# Fitting a minibinder to a replication-associated protein

The binder covered a surface of the replication-associated protein ORF2/G2P domain-containing protein where the target's first helix met its C-terminal segment, and reached on to a neighboring stretch rich in arginine and lysine. All structures and binding effects described here were computed, and none is an experimental finding.

Target sequence: MSSPSPRAGDELRHMIEAVTFLNPAAVTLTLKKRAGGNVIDQIKASINFRHFRNRLDHAVLGSAAKKHGRRLRMLAVLEISADNRLHYHCIIDRPYHCSFERFSAIVREQWSKTDFGYQQIDIQDQADAGWTDYILKQRQKCSLFDSIDWANCHLIAG

Starting binder, three helices in 64 residues: MLLKDYIKFVEGSFNPYEDDDSEYYKKMRKQGKEFIKKVKKEVKDLDEEEQDEIVLKHLKKLMQ

Folding the sequences together gives this model.
């Protein structure tokens, strides 16, 4: 999969940065290297994250997610750390009726219930524009576009 | 090639519960397929840079 041109990449970055998050939380989720005889890779990580995402949407949004397809606005970026462990950096829009304390507890619980969810989790309230820039800036070995887990993002307007 | 990313984004957005056969999710999956079909047709036979420009326009429309 070839990366887009630098110009296309800049446009995409600006487009993502322009996405409105009403009440963003910064969430870092780490993945186990093995589970149930399976070794983690990018494909398994994305499948694992989708289970997390679906569980989170249902736990936070209830019937709005289950019956009406409502989903939490989310940017999901997959990276690998120096110790060769996969982790996600996410921006997730927390509903105002869900306190940060309750939201954090739900995130930790739902991640722990996935096959590859590892115990090291960081959740911070109020991910501002500087945090979005940090996540989107290149500290990974690949381009930004290879790092975005597009299948697990919810960035559609409305 | 942004086309593959667009397809993943649309499929993830319009088919989040692939095991759910309710009429609501069947409609969502059909809508997602129509978005993908339209973009594939628009980019057919174009070079990579031209394709990426078209795909970016469609991504922008979905995100705005």

Each design was made from the running best, initially this starting binder, and compared with it.

## Lys4Leu/Phe9Pro

Lys4Leu/Phe9Pro in the binder was predicted to weaken binding greatly. Binder Phe9 had rested against target Trp150, Cys153, Leu155 and Ile156, and Lys4 against target Met1, but the variant could not be placed reliably. Proline removes the aromatic ring and lacks a backbone NH, so it may have disrupted helix 1, although neither mutation was tested alone.

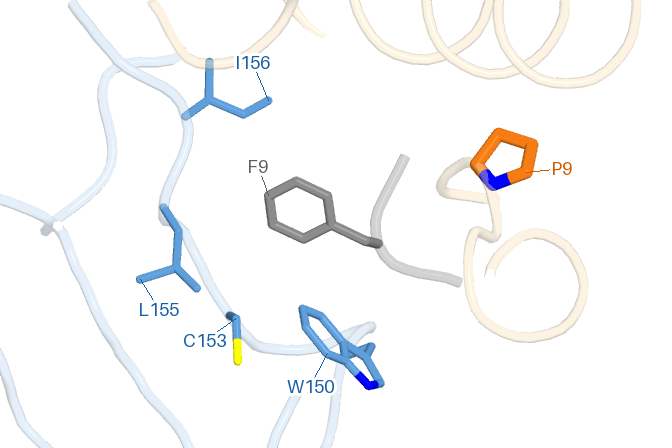
Phe9Pro, overlaid on the earlier pose near target Trp150, Cys153, Leu155 and Ile156, with the old side chain gray, the new one orange and target residues blue. The close-ups each come from a single predicted structure, whose polar contacts are dashed; the text goes by what most predictions agree on, which may be fewer bonds.

## Leu59His

Versus the running best, Leu59His was probably a much weaker binder. Histidine still touched target Met15 from helix 3, but binder Phe14 lost target Ile156 and binder Leu56 lost target Glu11. A polar ring likely suited these greasy surroundings poorly.

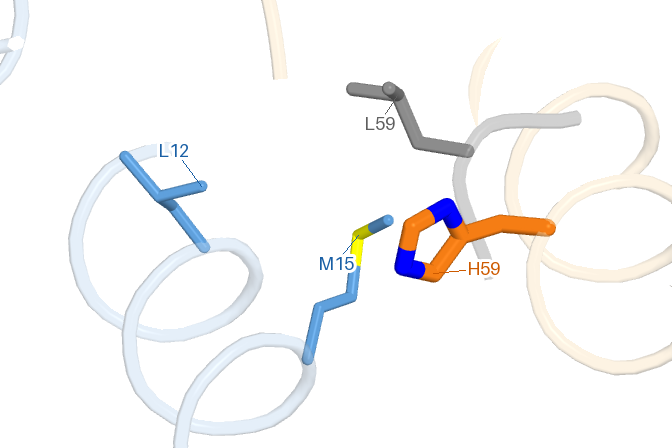
Leu59His beside target Leu12 and Met15.

## Leu2Tyr/Phe14Leu

Modeling suggested that, upon Leu2Tyr/Phe14Leu, the binder lost much of its affinity. In helix 1, Tyr2 reached beyond target Pro4 to Ala8 and Phe145, while Leu14 kept target Ile156. However, backbone hydrogen bonds to target Ser2 and Asn54 disappeared. The extra reach may have come at the cost of overall fit.

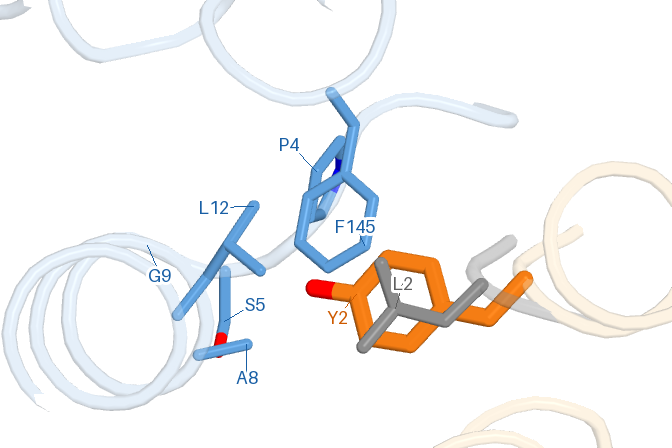
Leu2Tyr near target Pro4, Ala8, Leu12 and Phe145.

## Asp5Phe

Taken on its own, Asp5Phe appeared to favor binding in the model, and it became the running best. Aspartate in helix 1 had met only target Trp150, whereas phenylalanine also lay against target Phe145 and Asp146. Binder Leu2 and Leu56 joined it on target Phe145, though a few contacts lapsed elsewhere. Replacing an acid with a ring plausibly suited this aromatic patch and its nearby negative charge.

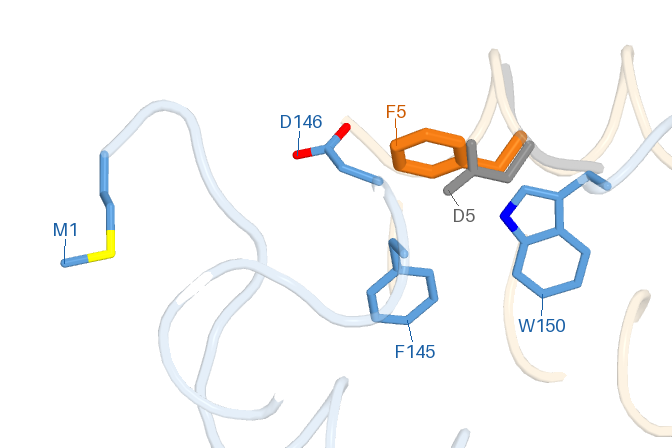
Asp5Phe with target Phe145, Asp146 and Trp150.

## Gly12Trp/Gln64Phe

Gly12Trp/Gln64Phe was predicted to weaken binding sharply. Both original residues had only grazed the target. Trp12 in helix 1 now met target Arg50 and Ala151, and terminal Phe64 met target Met15, Ala18 and Val19. Yet binder Leu2 and Leu56 left target Phe145, suggesting that the added bulk shifted the binder.

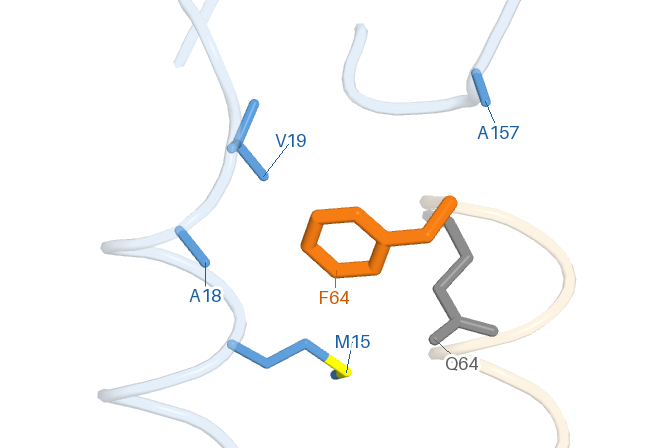
Gln64Phe near target Met15, Ala18 and Val19.

## Glu18Leu/Met63Phe

Against the running best, Glu18Leu/Met63Phe was probably the weaker binder. Leu18 in the binder's loop still touched target Arg50 but could not keep the salt bridge. Phe63 in helix 3 gained target Met15, Ile16 and Val19 while giving up Trp150. Either loss could have mattered.

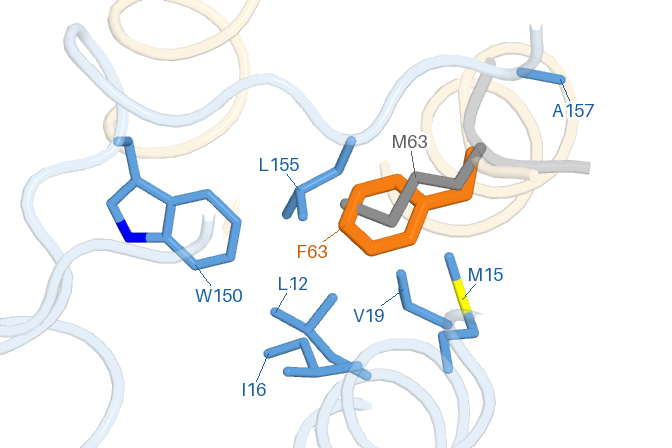
Met63Phe among target Met15, Ile16, Val19, Trp150 and Leu155.

## Glu48Leu

Modeling suggested that Glu48Leu cost the binder affinity. Glutamate in helix 3 had only brushed target Ser2, and leucine made no lasting contact. Far away, binder Tyr17 and Asp20 let go of target Lys66. The local contacts offered no clear explanation.

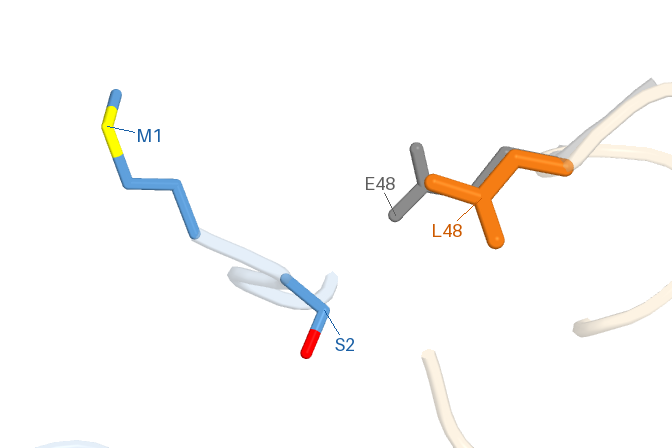
Glu48Leu near target Met1 and Ser2.

## Ser13Ala

By itself, Ser13Ala appeared to disfavor binding strongly in the model. Alanine still touched target Ile156 from helix 1, but binder Tyr17 and Asp20 lost target Lys66. The serine hydroxyl may have helped shape the following loop, though the contacts did not establish this.

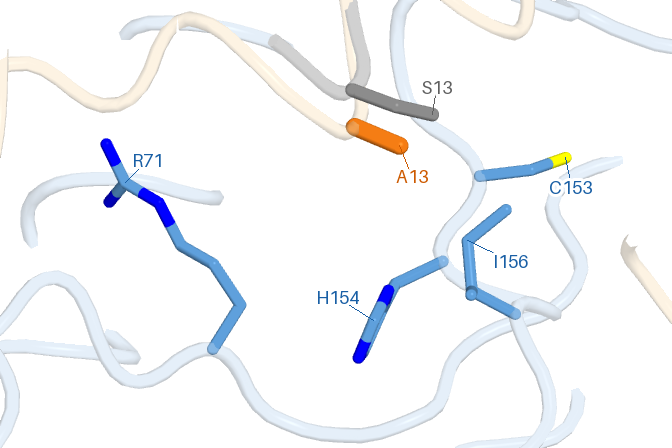
Ser13Ala near target Arg71, Cys153, His154 and Ile156.

## Ser13Ile/Met63Leu

Ser13Ile/Met63Leu was expected to weaken binding. Ile13 kept target Ile156 but, like alanine, lacked a hydroxyl. Leu63 kept target Leu155 and traded Trp150 for Met15, while neighboring binder Leu62 lost its backbone hydrogen bond to target Ala157. Branched leucine may have seated the helix end less well than flexible methionine.

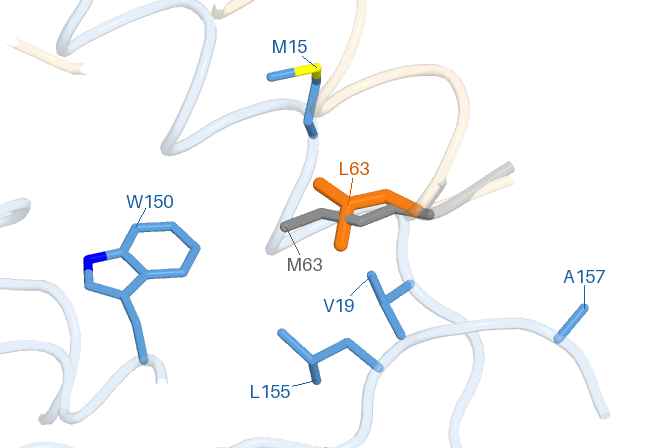
Met63Leu near target Met15, Trp150, Leu155 and Ala157.

## Glu48Met

Versus the running best, Glu48Met was probably an equally good binder, and it was not carried forward. Methionine skimmed target Ser2 just as glutamate had. The charge thus seemed dispensable, and the earlier leucine may have been too short or too branched.

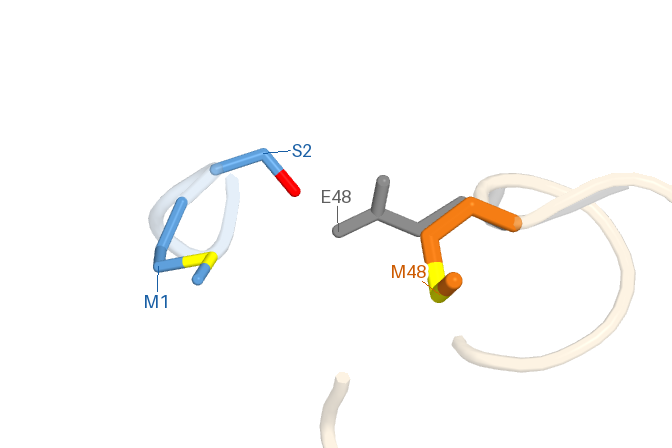
Glu48Met near target Met1 and Ser2.

## Tyr24Phe/Leu59Phe

Modeling suggested that, upon Tyr24Phe/Leu59Phe, the binder gained affinity, and both mutations joined Asp5Phe in the running best. Phe24 in helix 2 stayed against target His68 and Gly69, without tyrosine's hydrogen bond to the His68 backbone. Leu59 had by then only skirted target Met15 and Trp150, whereas Phe59 settled against target Leu12 and Trp150. Binder Leu2 also reached target Leu12, and binder Lys4 formed a salt bridge with target Asp146. Fuller hydrophobic packing was a plausible cause, but the credit belonged to the pair.

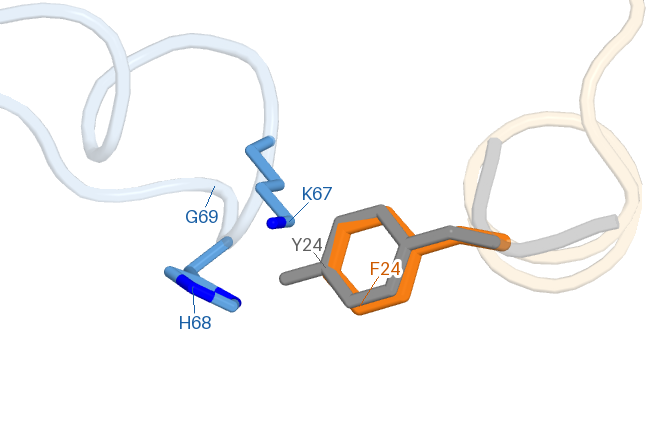
Tyr24Phe beside target Lys67, His68 and Gly69.

## Phe59Gln

Taken alone, Phe59Gln appeared to disfavor binding heavily in the model. Glutamine touched target Met15 instead of Leu12 and Trp150, and binder Leu2 lost target Leu12 and Phe145. Together with the histidine result, this suggested that the site needed a nonpolar side chain.

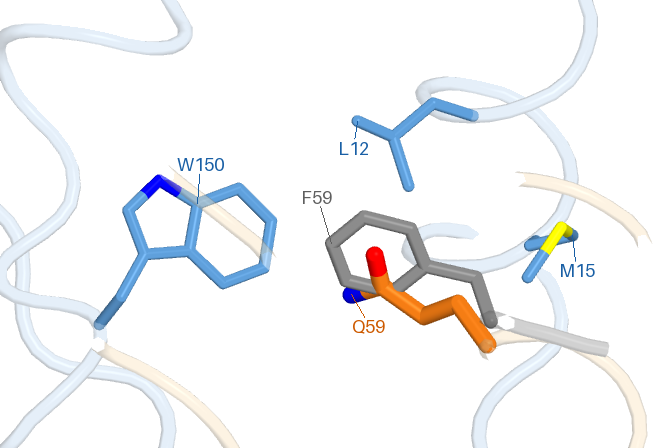
Phe59Gln with target Leu12, Met15 and Trp150.

## Phe5Leu

Phe5Leu in the binder was predicted to weaken binding. Leucine kept target Phe145 and Trp150 but not Asp146. Binder Lys4 lost its salt bridge, and binder Leu2 left target Leu12 and Phe145. Hydrophobicity alone seemed insufficient, perhaps because the broad ring also positioned its neighbors.

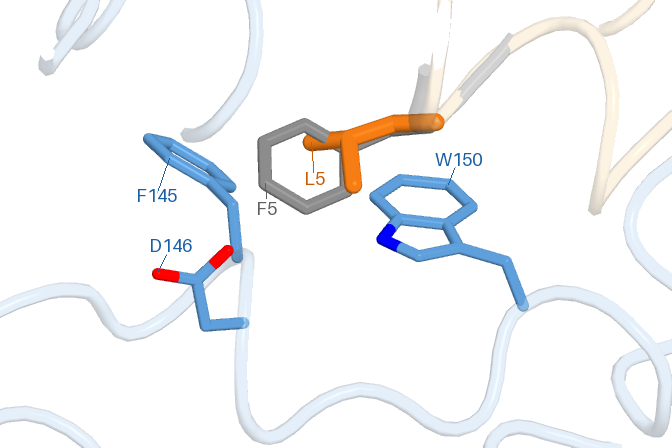
Phe5Leu with target Phe145, Asp146 and Trp150.

## Tyr17Leu/Lys60Met

Compared with the running best, Tyr17Leu/Lys60Met was probably the weaker binder. Leu17 kept target Lys66 but lost Asn54, and binder Asp20 lost its salt bridge to Lys66. Met60 in helix 3 touched target Met15 as lysine had. The smaller loop residue was the likelier cause, though it was not isolated.

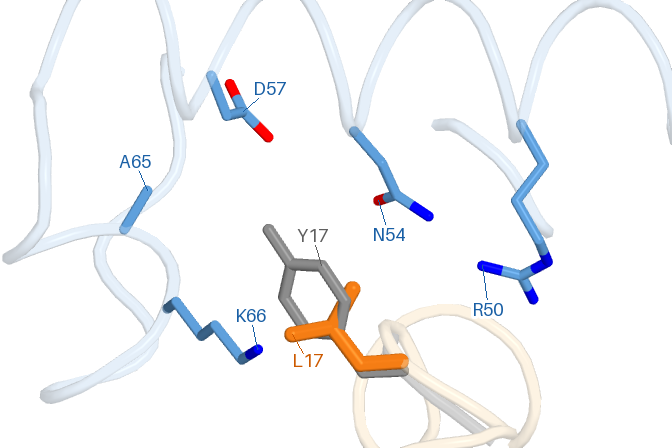
Tyr17Leu near target Arg50, Asn54 and Lys66.

## Phe24Leu

Modeling suggested that the binder lost affinity upon Phe24Leu. Leucine retained target His68 but no longer covered Gly69. Glycine leaves its backbone exposed, and a flat ring, whether tyrosine or phenylalanine, probably lay across it better.

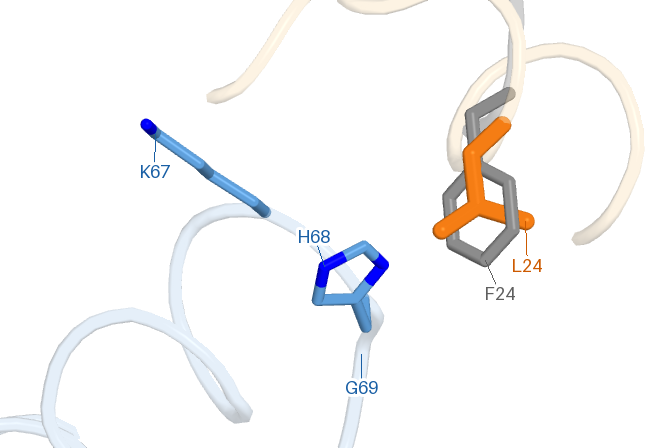
Phe24Leu beside target Lys67, His68 and Gly69.

## Asp20Gly/Glu49Arg

Taken together, Asp20Gly/Glu49Arg appeared to disfavor binding in the model. Glycine erased the loop's salt bridge to target Lys66, which binder Tyr17 and Tyr25 also stopped resting against. Glu49 in helix 3 had grazed target Ser5, and arginine found no steady partner. The aspartate may have held target Lys66 in place for both tyrosines.

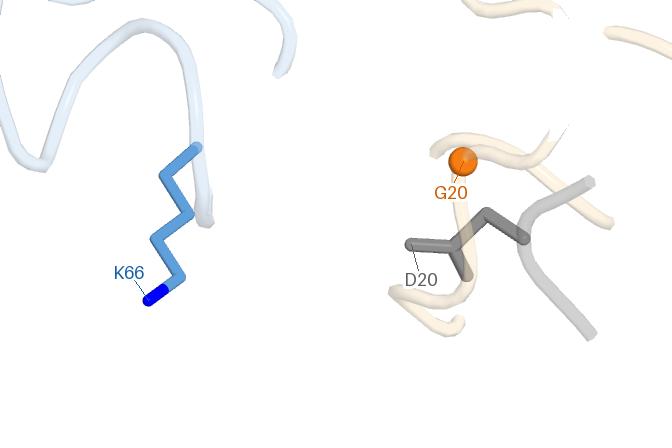
Asp20Gly near target Lys66.

## Leu2Glu/Phe5Ala

Leu2Glu/Phe5Ala was predicted to weaken binding. Binder Leu2 had nestled among target Pro4, Ala8, Leu12 and Phe145, whereas glutamate put a like charge near target Asp146. Ala5 kept only target Trp150. Repulsion and lost packing probably outweighed binder Met1's new contacts with target Leu12 and Trp150.

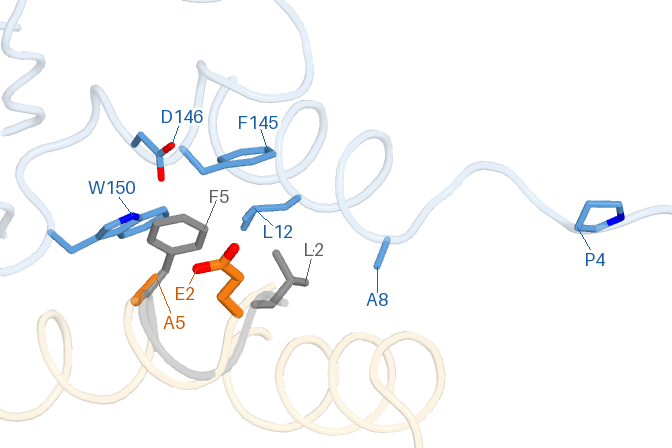
Leu2Glu/Phe5Ala near target Pro4, Leu12, Phe145, Asp146 and Trp150.

## Met1Ser

Versus the running best, Met1Ser was probably just as good a binder, and Met1 was kept. The binder's first residue hydrogen-bonded to target Ser2 backbone to backbone, which serine could do equally well.

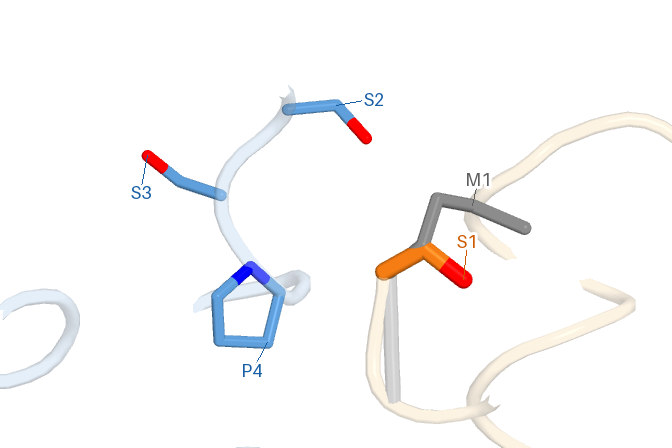
Met1Ser beside target Ser2, Ser3 and Pro4.

## Phe5Ile/Tyr25Leu

Modeling suggested that, upon Phe5Ile/Tyr25Leu, the binder lost affinity. Like leucine, Ile5 kept target Phe145 and Trp150 but lost Asp146, and the same contacts of binder Leu2 and Lys4 lapsed. In helix 2, Leu25 only grazed target Lys66 and could not replace tyrosine's hydrogen bond to its backbone. Losing either ring could have contributed.

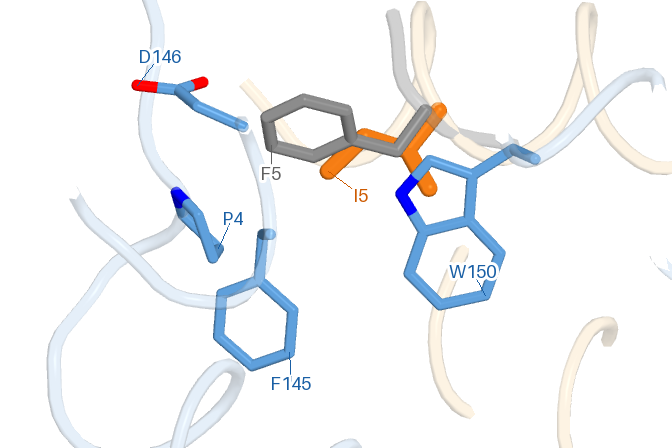
Phe5Ile near target Pro4, Phe145, Asp146 and Trp150.

## The final design

The best design overall carried Asp5Phe/Tyr24Phe/Leu59Phe. It had a confidently modeled interface and was predicted to bind far better than the starting binder.

Final sequence: MLLKFYIKFVEGSFNPYEDDDSEFYKKMRKQGKEFIKKVKKEVKDLDEEEQDEIVLKHFKKLMQ

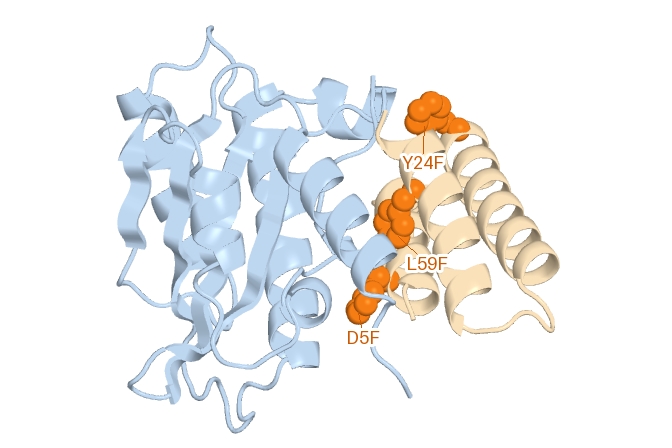
The final complex, with the target pale blue, the binder pale orange and the side chains that differ from the start as orange spheres.

## What this target wants from a binder

The predictions favored a hydrophobic core over target Leu12, Phe145, Trp150, Leu155 and Ile156. Phenylalanine at binder positions 5 and 59 suited it, supported by Leu2, Phe9, Phe14 and Met63, although those supporting residues were changed only in pairs. Binder position 24 preferred a flat ring over target His68 and Gly69, and position 13 did best as serine.

Around that core, the favored design paired binder Lys4 with target Asp146 and gathered binder Tyr17, Asp20 and Tyr25 around target Lys66. Binder position 1 tolerated serine, and position 48 tolerated methionine but not leucine.

The predictions argued against polar residues at binder position 59 and against leucine at 5 or 24. Less directly, they warned against proline within helix 1, acids near target Asp146, and extra bulk at binder positions 12 and 64.